Client: What is the starting design, and how does it sit on archaeal ribonuclease P protein component 2?

The target: MSIAPTLRPNKRYIAFKVNIEGPIKTQEAVKTILREATGFFGENTASRFGLWLTEFDEEKKQGILSCNRKYKGEAVAALTLIGSVGGSDASFQVLGVSGTIKALKRKFLKDGSNMSAL

The starting nanobody: QVQLQESGGGLVQAGGSLRLSCATSTHLFSIGAIAWFRQAPGKEREFVAVLNPRIDLTDYANSVKNRFTISRDNAKNTVYLQMNSLKPEDTAVYYCAAGSGLGYSVNAEDYANWGQGTQVTVSS

Predicted structure:
Amino acid sequence: MSIAPTLRPNKRYIAFKVNIEGPIKTQEAVKTILREATGFFGENTASRFGLWLTEFDEEKKQGILSCNRKYKGEAVAALTLIGSVGGSDASFQVLGVSGTIKALKRKFLKDGSNMSAL
Amino acid sequence: QVQLQESGGGLVQAGGSLRLSCATSTHLFSIGAIAWFRQAPGKEREFVAVLNPRIDLTDYANSVKNRFTISRDNAKNTVYLQMNSLKPEDTAVYYCAAGSGLGYSVNAEDYANWGQGTQVTVSS
Repeated sequence: MSIAPTLRPNKRYIAFKVNIEGPIKTQEAVKTILREATGFFGENTASRFGLWLTEFDEEKKQGILSCNRKYKGEAVAALTLIGSVGGSDASFQVLGVSGTIKALKRKFLKDGSNMSAL
Repeated sequence: QVQLQESGGGLVQAGGSLRLSCATSTHLFSIGAIAWFRQAPGKEREFVAVLNPRIDLTDYANSVKNRFTISRDNAKNTVYLQMNSLKPEDTAVYYCAAGSGLGYSVNAEDYANWGQGTQVTVSS
């Protein structure tokens, strides 16, 4: 049985940069975000955020995280509270938030980054 | 659009086991998150388990932890839900669902593609 196609959750897209010495792989970024969100907010609460890493550029260490609109503040908080990736000191800097990926890239990722869709 | 087909449901006594299958029309790595949800009569559809092979992720609802195991067979484009120690409250229609990308969600609305469902009935 299918969910009716007219039930579209409003999404928000969060552009971010990872500040870390050395390389970071896409898998490390997404696992860190998901693990730290559940650690900060609890598994039951964080599961409602609808977190998806939609794009990540390993060379620029930049990505786009989508979330449910009503949990945008919690998603931003989860990113900003991260202190490490794989045991290395790191921080996630939020570059901007938008309702569309196109607007997000234009406003906050001006170098025309072509992050791989995930 | 990826197509999903569940099978393996049926009638089982409490304490018994069943294995559900979700066959997909494309390679699992090209899909992303594949989750099981269930819906009992008069209740909302609830999250059961998820895997995302692109990030080697599995997770479970608390109500099924240590009783259910989600797994996959990449060669057969199939995801499994092994259900052990079944209880009458596990009675529901079980659905598999697919969401693209890297991540997961317990919210059914975040999954774009769904199977038709398979009935699991656990008698006391």

Consultant: It has no reliably modelled position on the target. All the complexes here are models, and the binding outcomes are predictions drawn from them. Numbering is sequential along each chain, with no antibody scheme.

Client: The first step is Tyr104Trp in the binder's CDR3, with no known contacts to go on. What happens?

Consultant: It is predicted to bind worse. The placement stays uncertain, so contacts cannot say why.

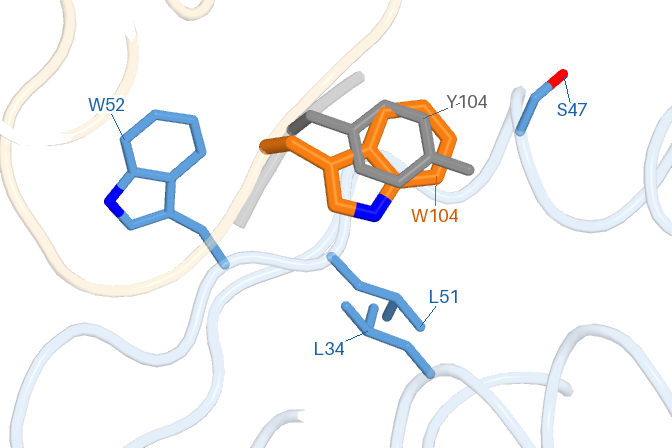
Tyr104Trp near target Leu34, Ser47, Leu51 and Trp52, with the old side chain gray, the new one orange and target residues blue. The close-ups each come from a single predicted structure, whose polar contacts are dashed; the text counts only contacts that most of the models share.

Client: And Asn107Glu, in the same unplaced loop?

Consultant: That is computed to be unfavorable. Again there is no dependable pose to interpret.

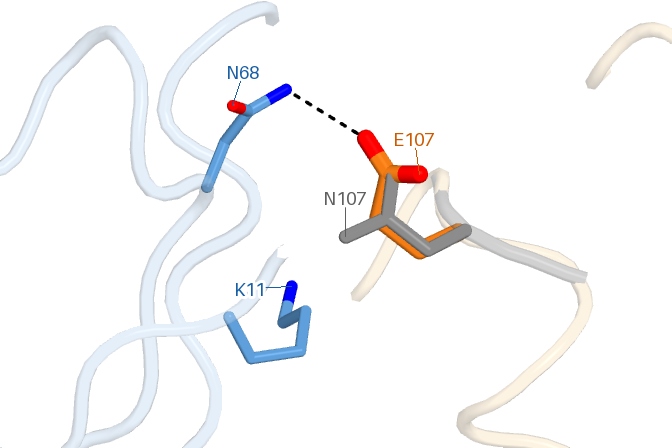
Asn107Glu near target Lys11 and Asn68, with the old binder laid onto the new pose.

Client: What about Gly99Ala, also in CDR3 and without defined contacts?

Consultant: It is predicted to be advantageous, and this design becomes the parent. The nanobody now settles into place, with Ala99 against Trp52 on a target strand. The methyl group probably supplies a small hydrophobic contact and may also stiffen the loop.

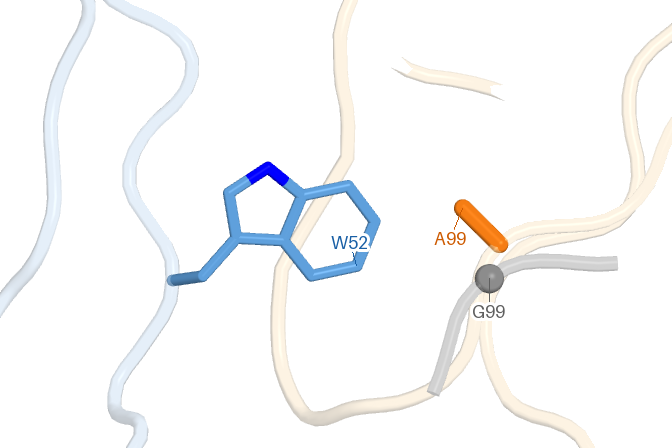
Gly99Ala beside target Trp52.

Client: Binder Gly103 grazes target Leu34, Leu51 and Trp52. How does Gly103Tyr fare?

Consultant: It is predicted to be very damaging, and the pose becomes uncertain again. There may be no room for a ring, or the loop may need glycine's backbone freedom.

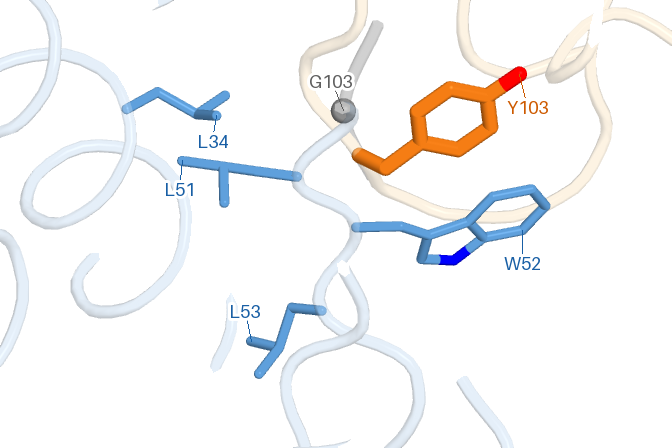
Gly103Tyr with target Leu34, Leu51, Trp52 and Leu53.

Client: Tyr111 in CDR3 has no lasting contact with the target. What does Tyr111Trp do?

Consultant: Predicted binding is essentially unchanged, so the parent stays. The new ring only brushes target Trp52, while binder Arg54 loses its backbone hydrogen bond to target Gln27 and binder Asp110 its salt bridge to target Lys11.

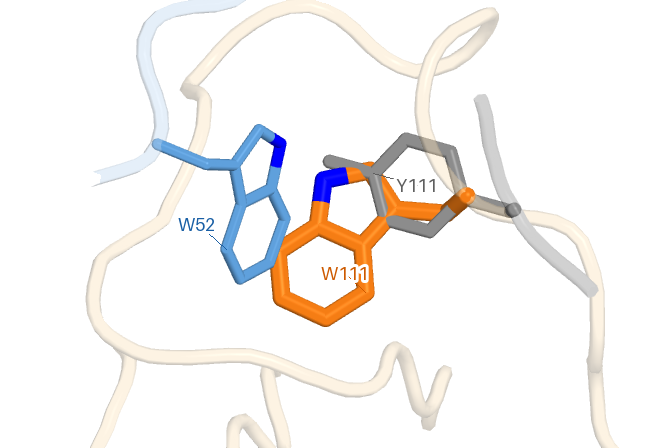
Tyr111Trp near target Trp52.

Client: Val106 in CDR3 rests against Ser47 and Arg48 on a target helix. What about Val106Ser?

Consultant: It is computed to be strongly favorable and is carried forward. Ser106 still lies against Ser47 and now hydrogen-bonds to it, both backbone to backbone and through the side chain. Binder Tyr104 also gains contact with target Leu34, and binder Ser105 with target Trp52. A small polar residue seems to let the loop seat more closely.

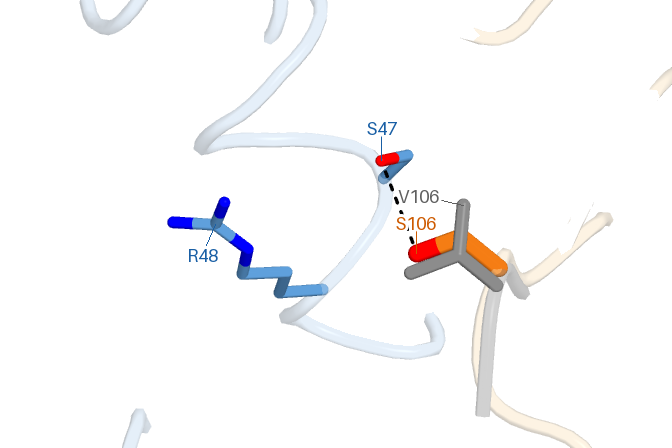
Val106Ser with target Ser47 and Arg48.

Client: Asp59 in CDR2 sits close to the like charge of target Glu43. How does Asp59Phe do?

Consultant: It is predicted to bind much better, making it the new parent. Phe59 lies along target Glu43, Asn44 and Ser47. Binder Ser106 adds a hydrogen bond to the Ser47 backbone, though Ser105 leaves Trp52. Relief of repulsion and new packing probably both help, but this step cannot separate them.

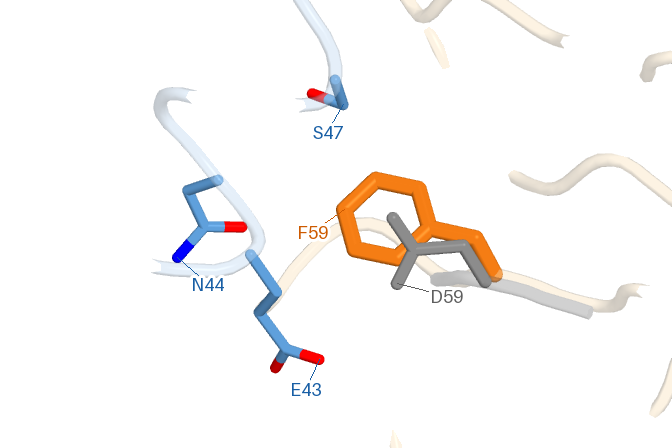
Asp59Phe with target Glu43, Asn44 and Ser47.

Client: Back to binder Gly103, still skimming target Leu34, Leu51 and Trp52. What of Gly103Met?

Consultant: It is computed to be strongly unfavorable, and the model can no longer place the binder reliably. A flexible side chain fails as the ring did, again suggesting tight space or a backbone shape that needs glycine.

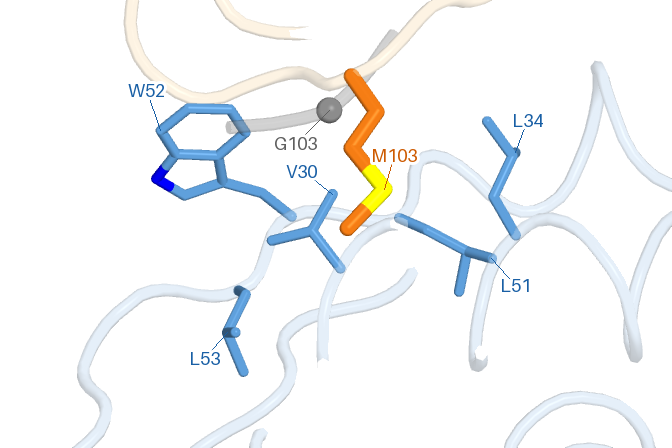
Gly103Met with target Val30, Leu34, Leu51, Trp52 and Leu53.

Client: Glu109 in CDR3 lightly touches target Asn10 and Asn68. What happens with Glu109Asn?

Consultant: It is predicted to be tolerated, with no real gain, and is not kept. Asn109 makes no consistent contact, so those light touches probably matter little.

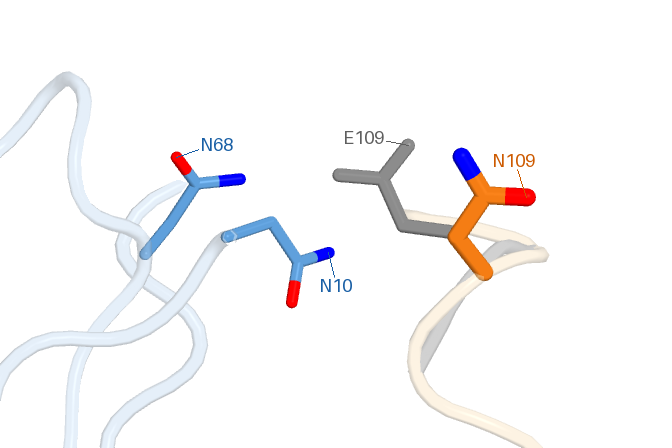
Glu109Asn near target Asn10 and Asn68.

Client: Arg54 in CDR2 hydrogen-bonds through its backbone to target Gln27. And Arg54Asn?

Consultant: The computed effect is neutral, so arginine stays. Asn54 keeps the bond, which makes sense for an interaction made by the main chain.

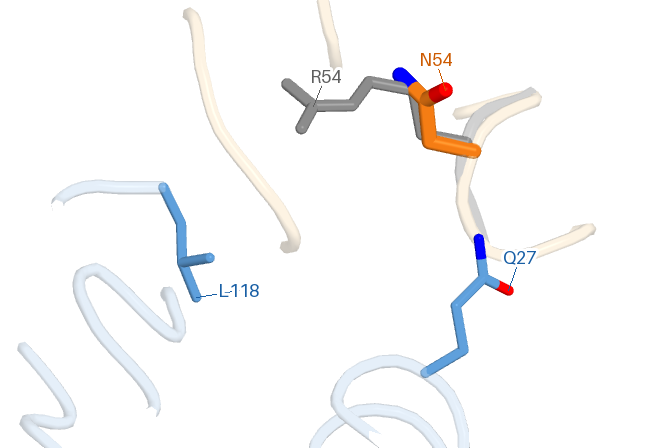
Arg54Asn with target Gln27 and Leu118.

Client: Binder Tyr104 now nestles against target Leu34 and Ser47. What does Tyr104Trp do in this parent?

Consultant: It is predicted to bind much worse. Trp104 keeps those neighbors, reaches target Thr38 and forms a backbone-to-backbone hydrogen bond with target Leu51. These contacts do not explain the loss, though the larger ring may strain the fit.

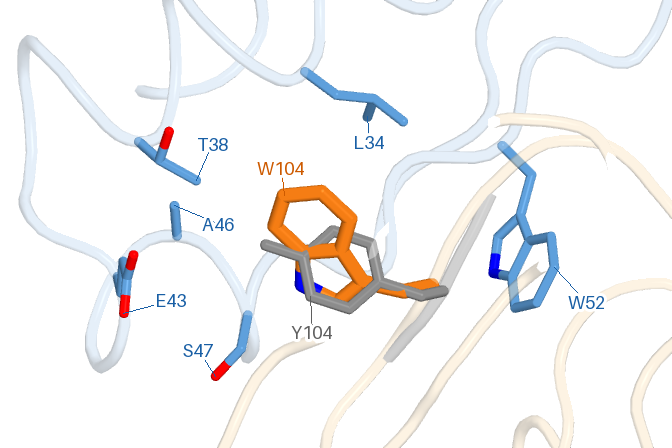
Tyr104Trp with target Leu34, Thr38, Glu43, Ala46, Ser47 and Trp52.

Client: And Tyr104Val, at that same spot beside Leu34 and Ser47?

Consultant: That is predicted to be damaging, though less severely. Val104 only grazes those residues and target Gly50, Leu51 and Trp52. New contacts from binder Leu57, Asn62 and Ser105 to target Leu34, Asn44 and Trp52, respectively, do not compensate. With both larger and smaller replacements losing, tyrosine appears to match the available space.

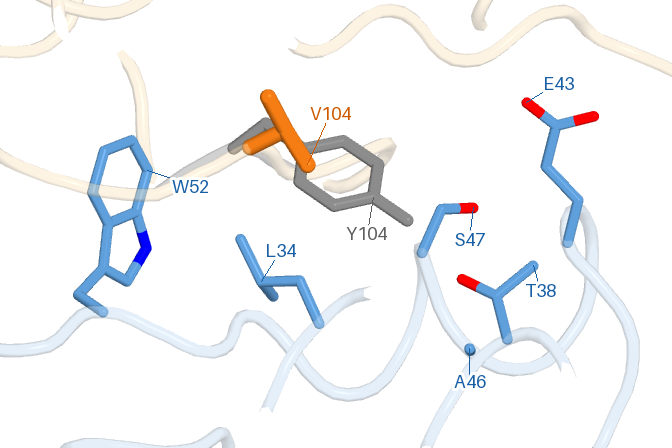
Tyr104Val with target Leu34, Thr38, Glu43, Ala46, Ser47 and Trp52.

Client: Binder Asn107 hydrogen-bonds to the backbone of target Arg48. How does Asn107Ser fare?

Consultant: It is predicted to be tolerated, leaving the parent in place. The shorter serine loses the bond and just brushes Arg48, so that bond seems dispensable.

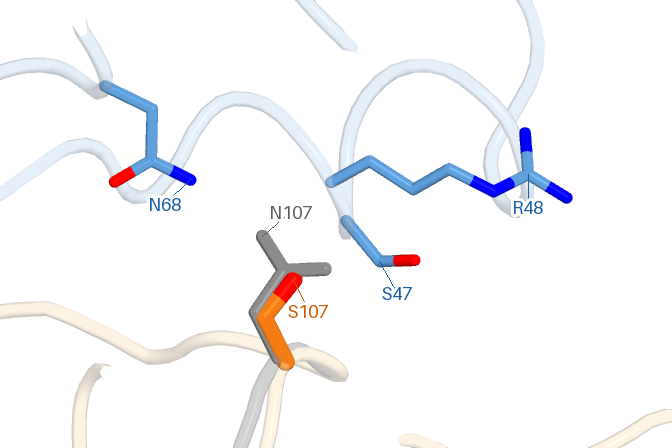
Asn107Ser with target Ser47, Arg48 and Asn68.

Client: Asp110 in CDR3 forms a salt bridge with target Lys11. What about Asp110Ser?

Consultant: Computed binding hardly moves, and aspartate is retained. Ser110 has no persistent contact. The bridge may be worth little, as is common when water competes for the charges.

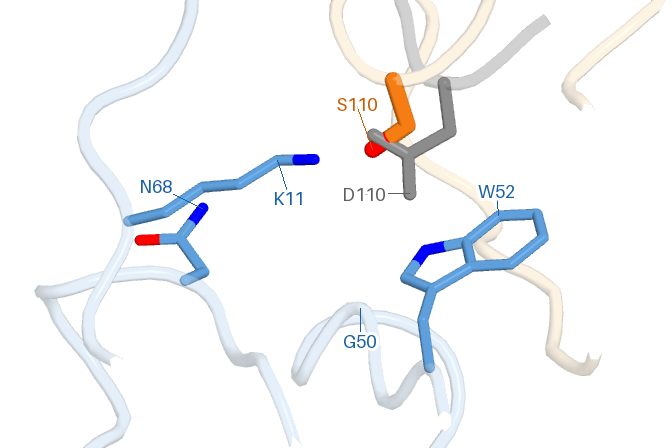
Asp110Ser with target Lys11, Gly50, Trp52 and Asn68.

Client: And Asp110Ala, replacing the same partner of Lys11?

Consultant: It too is predicted to be tolerated and is not adopted. Ala110 meets target Trp52, as does binder Ser105, and the backbone of binder Ser100 hydrogen-bonds to it, while binder Ala33 loses touch with it. Contacts around the ring seem to be reshuffled for no net benefit.

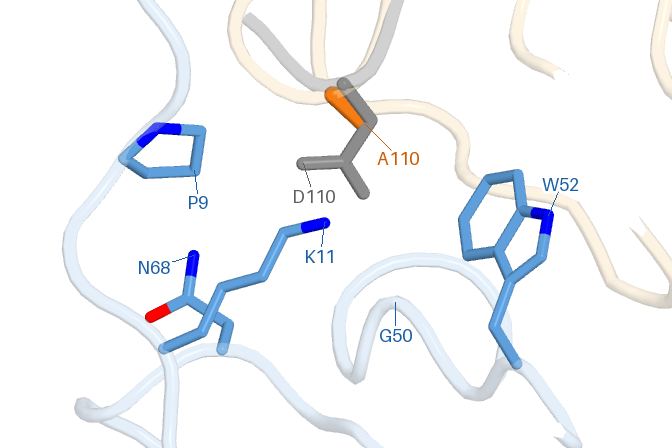
Asp110Ala with target Pro9, Lys11, Gly50, Trp52 and Asn68.

Client: Ile55 in CDR2 skims Gln27, Val30, Lys31 and Leu34 on a target helix. What does Ile55Tyr do?

Consultant: It is computed to be strongly unfavorable. Tyr55 presses against Gln27, Val30 and Lys31, and binder Ser105 and Asp110 gain contacts with target Trp52, but binder Arg54 loses its backbone bond to Gln27. The ring may push CDR2 out of position. That bond alone is an unlikely explanation, since Tyr111Trp loses it without a predicted penalty.

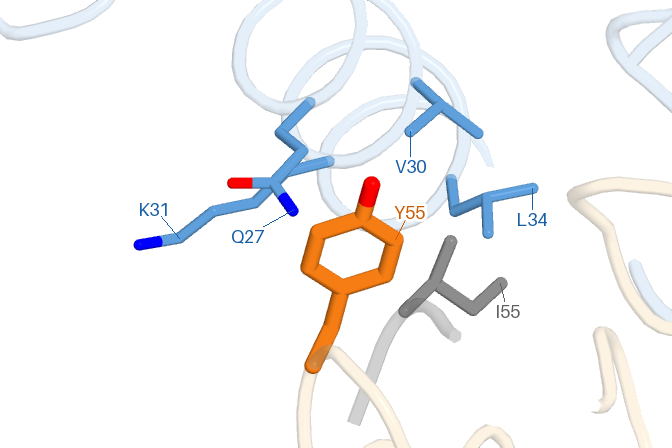
Ile55Tyr with target Gln27, Val30, Lys31 and Leu34.

Client: Which design is best overall?

Consultant: Asp59Phe/Gly99Ala/Val106Ser. It has a confidently modelled interface and is predicted to bind far better than the start.

Its sequence: QVQLQESGGGLVQAGGSLRLSCATSTHLFSIGAIAWFRQAPGKEREFVAVLNPRIDLTFYANSVKNRFTISRDNAKNTVYLQMNSLKPEDTAVYYCAAASGLGYSSNAEDYANWGQGTQVTVSS

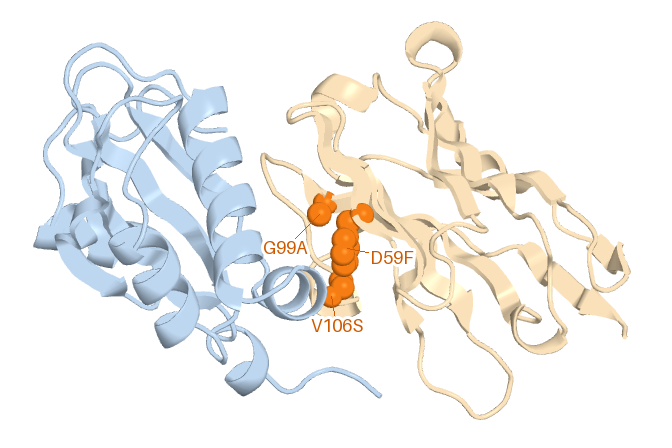
The whole final complex, with the target pale blue, the binder pale orange and the side chains that differ from the start as orange spheres.

Client: So what does this target want from a binder?

Consultant: The predictions favor alanine at binder position 99 against target Trp52, a small hydrogen-bonding residue at 106 against target Ser47, and an uncharged aromatic at 59 along target Glu43, Asn44 and Ser47. They also favor keeping Gly103, Tyr104 and Ile55 around target Leu34.

Other modelled contacts are untested by mutation. Binder Ala33 touches target Trp52, and binder Leu102 lies against target Val30 and Leu118 while pairing backbones with Leu53. Binder Asp56 and framework Lys65 form salt bridges with target Lys31 and Glu43, respectively.

Binder positions 54, 107, 109, 110 and 111 accept some substitutions without predicted gain, although glutamate at 107 is disfavored in the starting design. The predictions argue against an acidic residue at 59, bulk at 103, a large ring at 55, and either tryptophan or valine at 104.